Designing an antibody Fv against a Streptomyces DUF4129 domain-containing protein

Target sequence: MALLLRALEEALCRYWQGRKPQLARCPPHAQALCLESYADPDTARRWSATWAGLSRACHYHGYELAPTHAELCAWRDDVERVIGALAPRTR

Starting Fv, numbered sequentially along each chain: VH: EVKLLESGPGLVQPSQTLSLTCTVSGFSLEGSLISWVRQPPGKGLEWIAAIVDEENKFYNSALKSRLSINRDTSKSQVFLKMNSLQTEDTAIYFCTREEDYDPSLYWGPGTMVTVSS VL: DIQMTQSPPSLSASLGDKVTITCQASQDIYDNLAWYQQKPGKAPRQLIRYVDILSLGTPSRFSGSGSGRDFSFSISNVASEDIASYYCLQSLGKLTFGAGTKLEIK

Modelled complex:
């Protein structure tokens, strides 16, 4: 869970480093808010939804049973889909 | 130590333009998300504008035509202008900064603006 | 902009009661929801972030639940220091507060 959260953060940070480096230092919410104007709105919403869900799940995990293998795979797939949408386009 | 301090005219007349300043200390405006939030007396909180940088400014859609947000990073100041004031714009105006990794906000003490004839 | 419909606008409770406040978003906001407390003459303070995560210093008698569009905030064992107004805040994009709920103690 924490590694997936970091991966999501790093993907957004890399996106801005390649376009407007000063935004990479901003809070994640600020970076995602700006993303609506530079990318499609669905990508920005998916990033924010996955970020909030992972943030919640990481705290819930501290009080409950660990997520199942299937749950971890679902989270990983969601993170990979969002990271793919943020990746630089190949020429 | 993070601090935000609002300053403004206090009393203004309808149809005039409101000019508010938020002076910050303990952090750099570079890399910050600064918002303005207002609260009419006895009523709820209303987010009105935010700035990330000179190209990334955001406004409450109902107020957007009357609002302009700007900043001067060298003076550690954020500015809000609101045109065509009406009595309904009477409120305490707060400046806020979002925390780096939590959606929590640092708040200034607010400045009261009264729009009255 | 996303609308947040908060209910009820006011509550009157006795010490030791449990109270519940609700917020409904005009669209799916996923888990991008926080709850704020504001005491008279003070700036708001965050109590809960991401639906149900207690912020630092928030007593455990405060709780949150919900997802998507429908969210709840509860205070168990209401105390006199809980006299305040309470607001939900959505953070999917531009911020939107609920209209608020004023809690009074009988």
């Amino acid at each position: 869970m924490a590694l997936l959260l970091r991966a999501l953060e790093e993907a957004l940070c890399r996106y801005w480093q390649g376009r407007k480096p000063q935004l990479a230092r901003c809070p994640p919410h600020a970076q995602a808010l700006c993303l609506e104007s530079y990318a499609d709105p669905d990508t920005a919403r998916r990033w924010s939804a996955t970020w909030a869900g992972l943030s919640r799940a990481c705290h819930y995990h501290g009080y409950e049973l660990a997520p199942t293998h299937a749950e971890l795979c679902a989270w990983r797939d969601d993170v990979e889909r969002v990271i793919g949408a943020l990746a630089p386009r190949t020429r | 130590e993070v601090k935000l301090l609002e300053s403004g005219p206090g009393l203004v007349q309808p149809s005039q333009t409101l000019s508010l300043t938020c002076t910050v200390s303990g952090f750099s405006l570079e890399g910050s998300l600064i918002s303005w939030v207002r609260q009419p007396p006895g009523k709820g909180l209303e987010w009105i504008a935010a700035i990330v940088d000179e190209e990334n400014k955001f406004y409450n859609s109902a107020l957007k035509s009357r609002l302009s947000i700007n900043r001067d990073t060298s003076k550690s100041q954020v500015f809000l202008k609101m045109n065509s004031l009406q009595t309904e714009d009477t409120a305490i105006y707060f400046c806020t900064r979002e925390e780096d990794y939590d959606p929590s906000l640092y708040w200034g003490p607010g400045t009261m603006v009264t729009v009255s004839s | 902009d996303i609308q947040m419909t908060q209910s009820p606008p006011s509550l009157s409770a006795s010490l030791g009661d449990k109270v519940t406040i609700t917020c409904q978003a005009s669209q799916d906001i996923y888990d991008n929801l926080a709850w704020y407390q504001q005491k008279p003459g003070k700036a708001p303070r965050q109590l809960i972030r991401y639906v149900d995560i207690l912020s630092l210093g928030t007593p455990s008698r405060f709780s949150g639940s919900g997802s998507g569009r429908d969210f709840s905030f509860s205070i168990s064992n209401v105390a006199s220091e809980d006299i305040a107004s309470y607001y939900c805040l959505q953070s999917l994009g531009k911020l939107t507060f609920g209209a608020g709920t004023k809690l009074e103690i009988k």

All structures and binding effects described here are computed predictions, not measurements.

1. What happens when heavy-chain D100S is paired with light-chain L92F? The variant ranks about the same, so the starting design remains the baseline. F92 extends its packing from target R45 to S48 and A49, but light-chain Y50 loses its hydrogen bond to target W51. Position 100 only grazes the target either way.

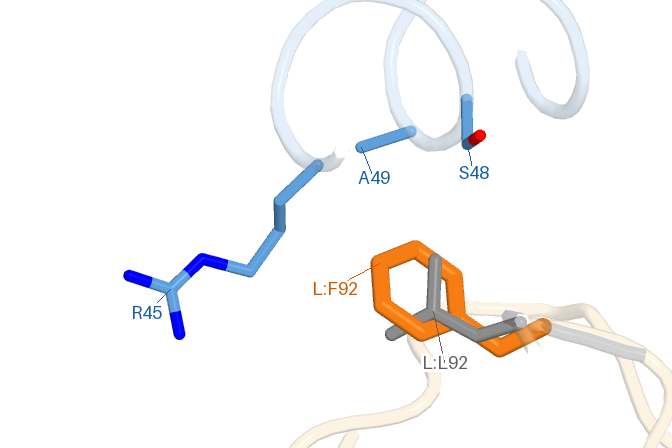
Light-chain L92F beside target R45, S48 and A49, with the old side chain gray, the new one orange and target residues blue. Here and below, any dashes link polar atoms that lie close in one sampled model; a bond that most other predictions lack is treated as absent in the text.

2. How do heavy-chain G31L and V52N fare with light-chain D52A and L95E? This is expected to be a far weaker binder, and no reliable complex emerges. Polar groups replace side chains that pack on target C34 and H29, and a salt bridge to target R56 is removed. Any of these could contribute.

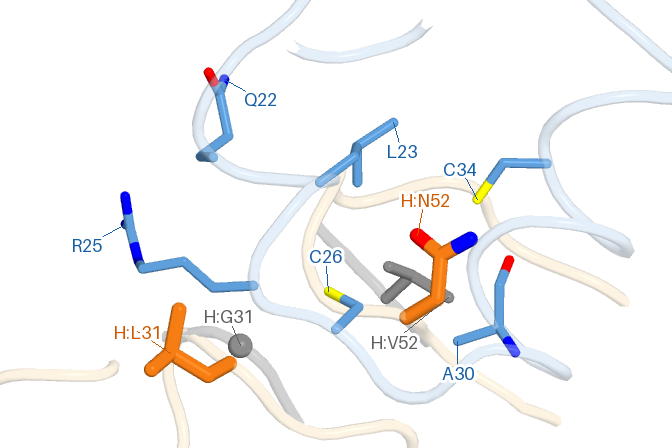
Heavy-chain V52N and G31L, overlaid on the baseline pose, near target R25, C26, A30 and C34.

3. What does light-chain G93S do alone? Predicted affinity rises, making this the baseline. Serine keeps the backbone hydrogen bond to target H29 and adds hydrogen bonds to target E36 and R45, plausibly because its small hydroxyl can both donate and accept. Heavy-chain Y101 also gains a hydrogen bond to target E9.

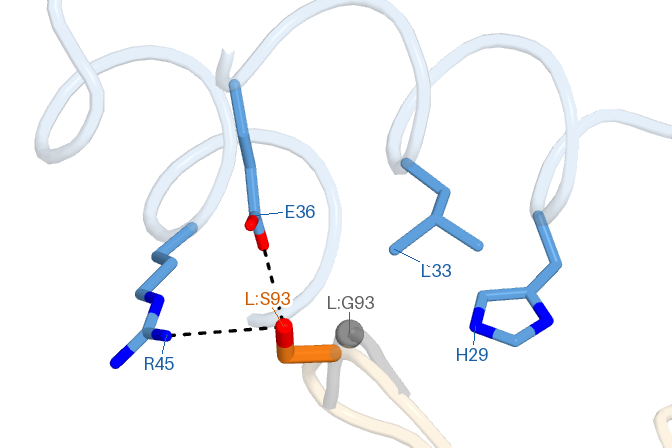
Light-chain G93S with target H29, E36 and R45.

4. Does shortening an acid through heavy-chain E55D matter? The ranking hardly moves, and E55 stays. Both side chains form a salt bridge with target K20, whose flexibility probably accommodates either length.

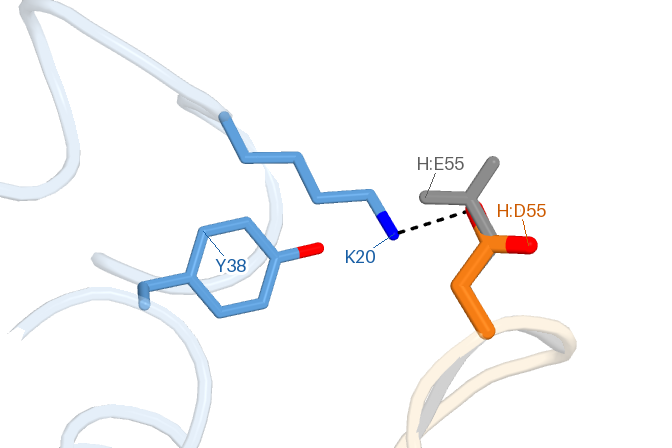
Heavy-chain E55D with target K20 and Y38.

5. What follows from heavy-chain E30Y, V52F and F58L plus light-chain L95T? Predicted affinity falls sharply, with no dependable binding pose. In the baseline, V52 and F58 both cover target C34, and L95 rests on target H29. Reshaping them together may spoil the fit, though no single mutation can be blamed.

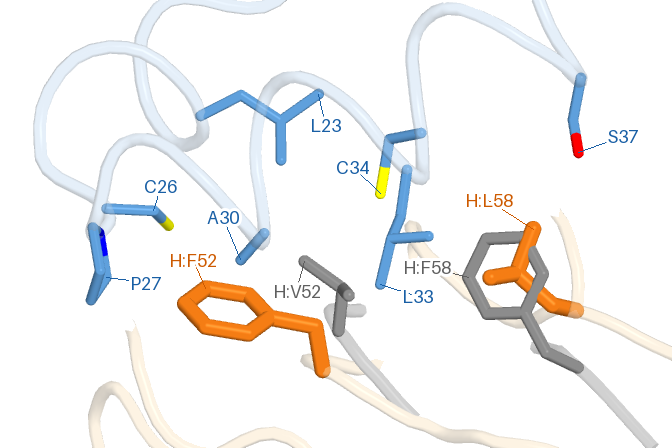
Heavy-chain V52F and F58L near target A30, L33 and C34.

6. How does heavy-chain G31Y perform alongside light-chain L92I? The pair ranks better and becomes the baseline. Where glycine scarcely reaches the target, tyrosine packs against Q22, R25 and C26 and hydrogen-bonds to R25. I92 still packs on target R45. Heavy-chain L33 and V52 gain packing on target H29 and A30 respectively, while light-chain L95 loses its packing on H29. The tyrosine is a plausible source of the gain, but it is not tested alone.

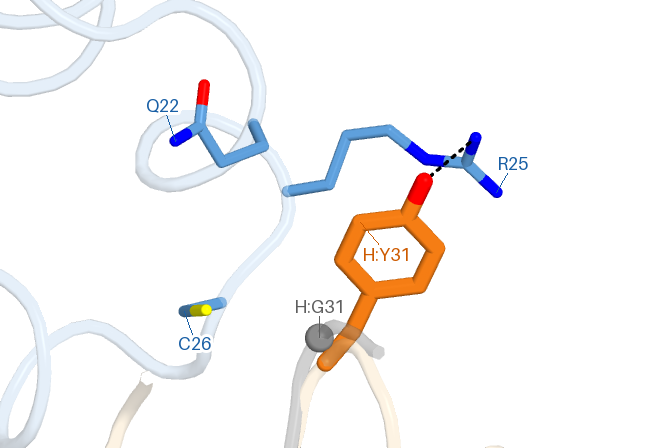
Heavy-chain G31Y with target Q22, R25 and C26.

7. What if heavy-chain Y31F removes that hydroxyl? Predicted affinity is essentially unchanged, and Y31 is retained. Phenylalanine packs against the same target residues without the hydrogen bond to R25, suggesting that this bond adds little.

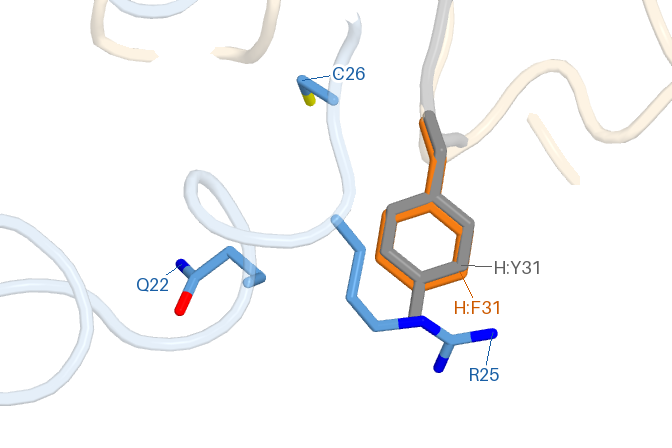
Heavy-chain Y31F with target Q22, R25 and C26.

8. Where do heavy-chain V52L and light-chain I92L leave the design? It is expected to be a weaker binder, so neither is kept. L52 leaves target C34 for L23 and C26 while still touching A30. Heavy-chain D53 loses its salt bridge to target K20, and heavy-chain L33 its packing on target H29. Position 92 keeps target R45, so the disturbance appears to lie on the heavy-chain side.

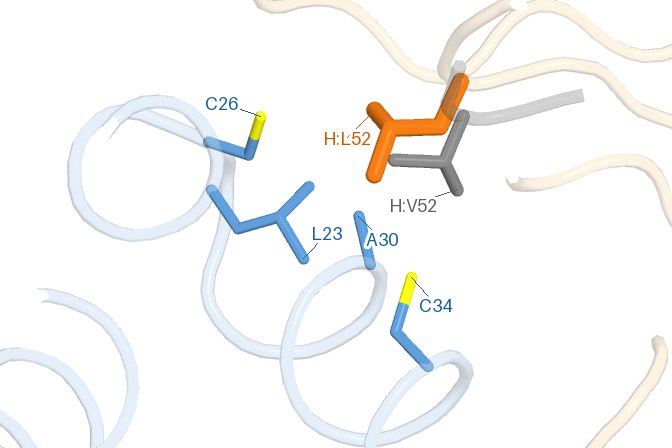
Heavy-chain V52L with target L23, C26, A30 and C34.

9. What is the effect of heavy-chain F58E with light-chain D31N? The variant ranks level with the baseline, which stands. E58 keeps target L33 but loses C34, and neutral N31 packs on target R56 in place of a salt bridge. The hydrogen bonds to target E9 and E36 also go. The contacts do not explain why these losses cost so little.

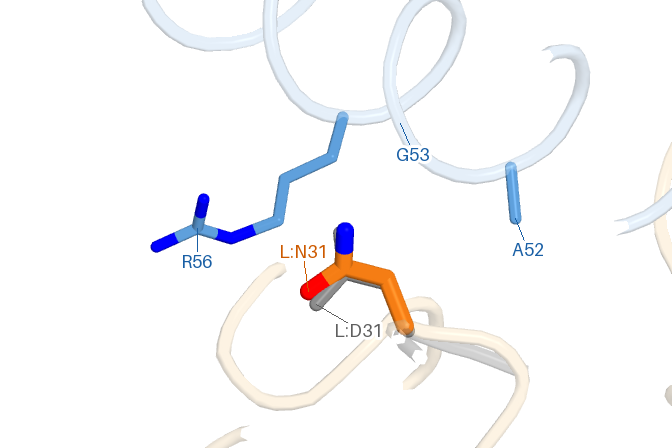
Light-chain D31N with target A52, G53 and R56.

10. How about heavy-chain Y31L, V52I and E99D with light-chain D52E? Predicted affinity holds steady, and none is adopted. L31 packs only on target R25, I52 only on target A30, and D99 remains peripheral. E52 preserves the salt bridge to target R56, which gains a backbone hydrogen bond from light-chain G66. Gains may offset losses here.

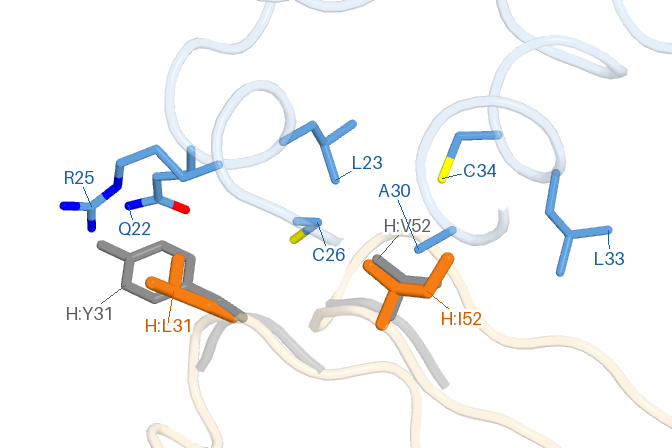
Heavy-chain Y31L and V52I with target Q22, R25, C26, A30 and C34.

11. What comes of heavy-chain N56D, E98D, Y101M and P103I? The variant is expected to be a stronger binder, and all four enter the baseline. D56 keeps target C34 and adds a salt bridge to K20, plus packing and a hydrogen bond with Y38. D98 preserves the hydrogen bond to target H29, and I103 packs on H29 where proline has no lasting contact. Flexible M101 gives up target E9, retains P28 and W51, and adds H29, A32 and W47. Better charge pairing and fuller nonpolar packing probably outweigh a few contacts lost elsewhere, but the credit cannot be divided.

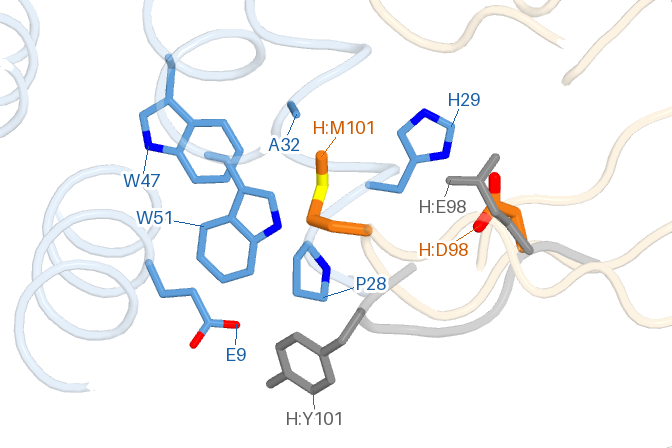
Heavy-chain Y101M and E98D with target E9, P28, H29, A32, W47 and W51.

12. What does light-chain I92L do on its own? It ranks much the same, and I92 stays. Leucine holds target R45 but loses S48 and A49, which therefore seem dispensable. This also points to heavy-chain V52L as the likelier problem in variant 8, although the baseline has changed since.

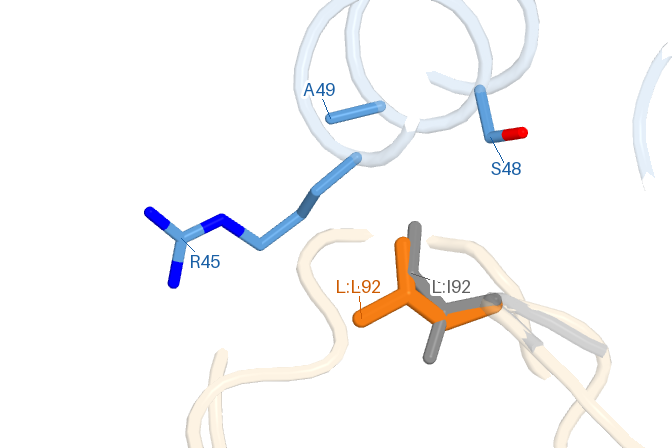
Light-chain I92L with target R45, S48 and A49.

13. How does removing a charge through light-chain D52S play out? Predicted affinity barely shifts, and D52 is kept. A hydrogen bond replaces the salt bridge and packing with target R56. That may suffice because light-chain D31 still offers a negative charge nearby.

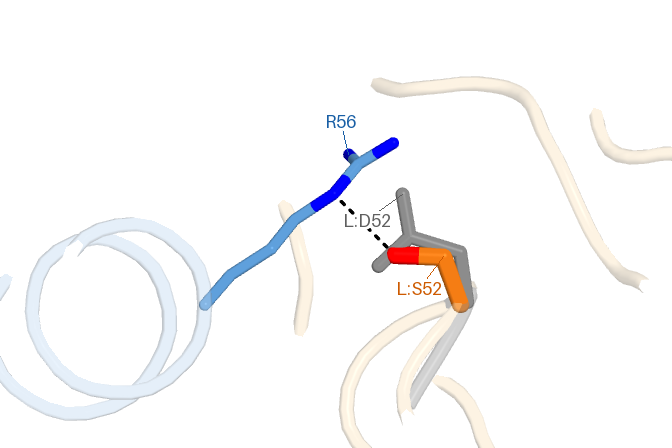
Light-chain D52S with target R56.

14. Does adding a hydroxyl through heavy-chain F58Y make a difference? The ranking stays about level, so F58 remains. The ring still packs on target L33 and C34, and the hydroxyl bonds to S37. The new bond may merely replace one to water.

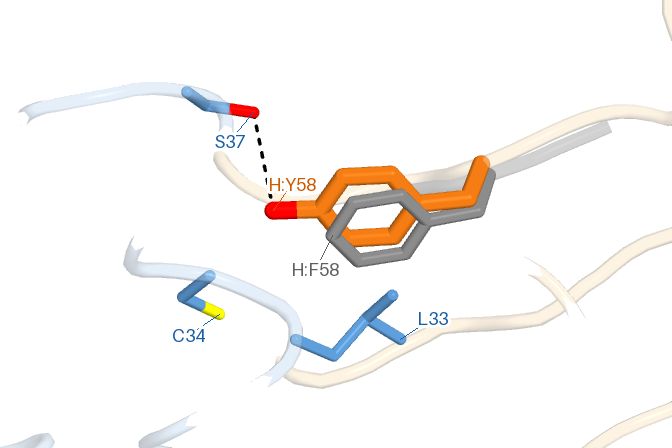
Heavy-chain F58Y with target L33, C34 and S37.

15. What happens with heavy-chain E99L and light-chain Q27D? Expected binding is similar, and the baseline is unchanged. Position 99 only brushes target P27 after the mutation, and position 27 loses its faint contact with target R45. Both seem too peripheral to matter much.

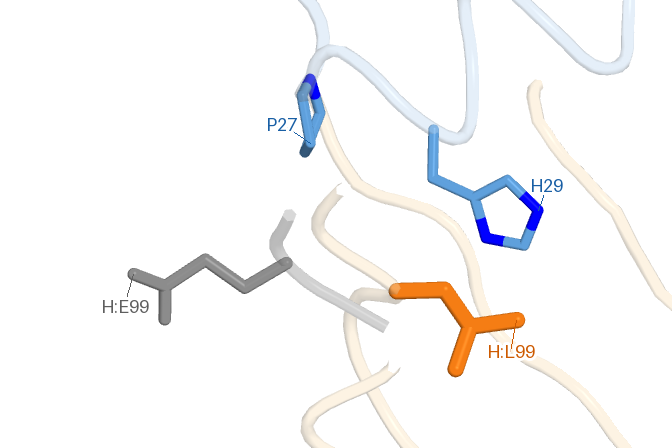
Heavy-chain E99L near target P27 and H29.

16. How do heavy-chain V52T and F58W fare together? They rank far worse, and the complex cannot be modelled with confidence. Threonine resembles valine in shape but brings a hydroxyl to the position facing target A30 and C34, while tryptophan enlarges the ring facing L33 and C34. Polarity, crowding or both may be responsible.

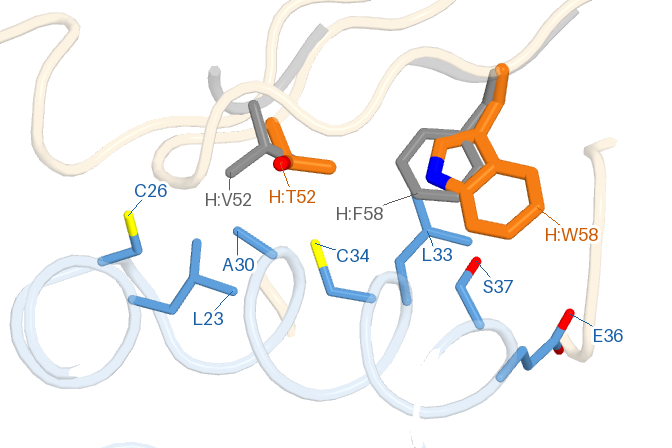
Heavy-chain F58W and V52T, overlaid on the baseline pose, near target A30, L33 and C34.

17. What does heavy-chain V52W do alone? Predicted affinity falls, and V52 stays. Tryptophan leaves target A30 and C34 to lie against K20, Q22, L23 and C26. Heavy-chain L33 loses its packing on target H29 and L33, suggesting that the large ring unsettles its neighbours despite touching more residues itself.

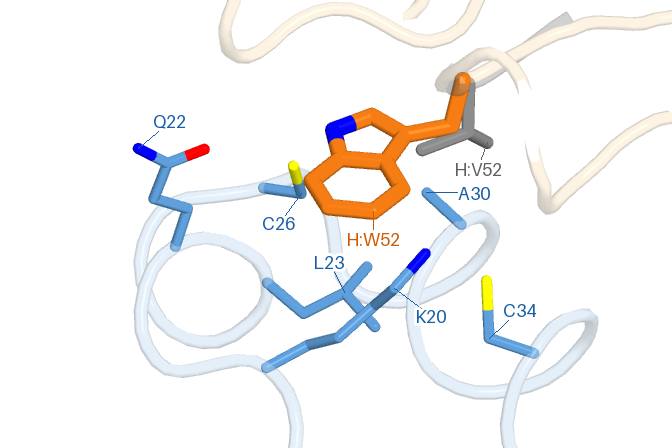
Heavy-chain V52W with target K20, Q22, L23, C26, A30 and C34.

Variant 11 is the best design overall and is expected to be a far stronger binder than the start. It carries heavy-chain G31Y, N56D, E98D, Y101M and P103I, and light-chain L92I and G93S.

Final sequence: VH: EVKLLESGPGLVQPSQTLSLTCTVSGFSLEYSLISWVRQPPGKGLEWIAAIVDEEDKFYNSALKSRLSINRDTSKSQVFLKMNSLQTEDTAIYFCTRDEDMDISLYWGPGTMVTVSS VL: DIQMTQSPPSLSASLGDKVTITCQASQDIYDNLAWYQQKPGKAPRQLIRYVDILSLGTPSRFSGSGSGRDFSFSISNVASEDIASYYCLQSISKLTFGAGTKLEIK

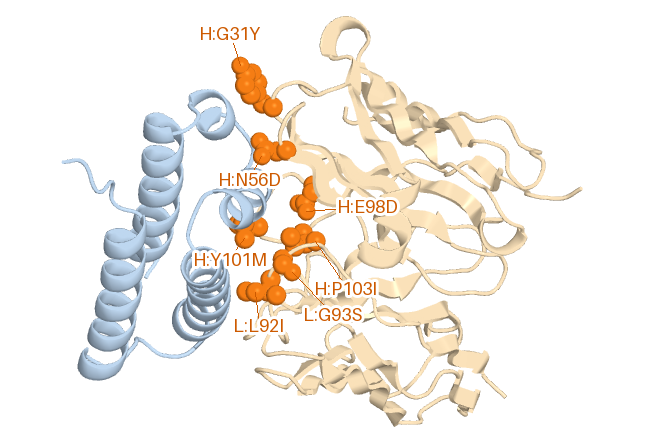
The whole final complex, with the target pale blue, the binder pale orange and side chains that differ from the start as orange spheres.

The predictions favor close packing around target H29, with an acid at heavy-chain 98 to hydrogen-bond to it and nonpolar side chains at heavy-chain 33, 101 and 103 and light-chain 95. Heavy-chain 52, facing target A30 and C34, appears the most demanding position. It suits a compact, beta-branched hydrophobic residue: valine, or perhaps isoleucine. Heavy-chain 31 seems to benefit from a sizeable side chain against target R25, and heavy-chain 58 takes phenylalanine or tyrosine equally well.

The modelled interface also sets acids at heavy-chain 53, 55 and 56 against target K20, and at light-chain 31 and 52 against target R56, where one charge can apparently be spared. Light-chain Y50 covers target W51, and a hydrophobic residue at light-chain 92 meets target R45. Serine is favored over glycine at light-chain 93, although its hydrogen bonds do not persist in the final model.

The predictions argue against tryptophan and probably leucine at heavy-chain 52. Asparagine, threonine and phenylalanine there are also suspect, as are polar replacements for light-chain L95, though these appear only in combination with other mutations. Extra hydroxyls at heavy-chain 31 and 58, and changes at the fringe of the interface, offer little predicted gain.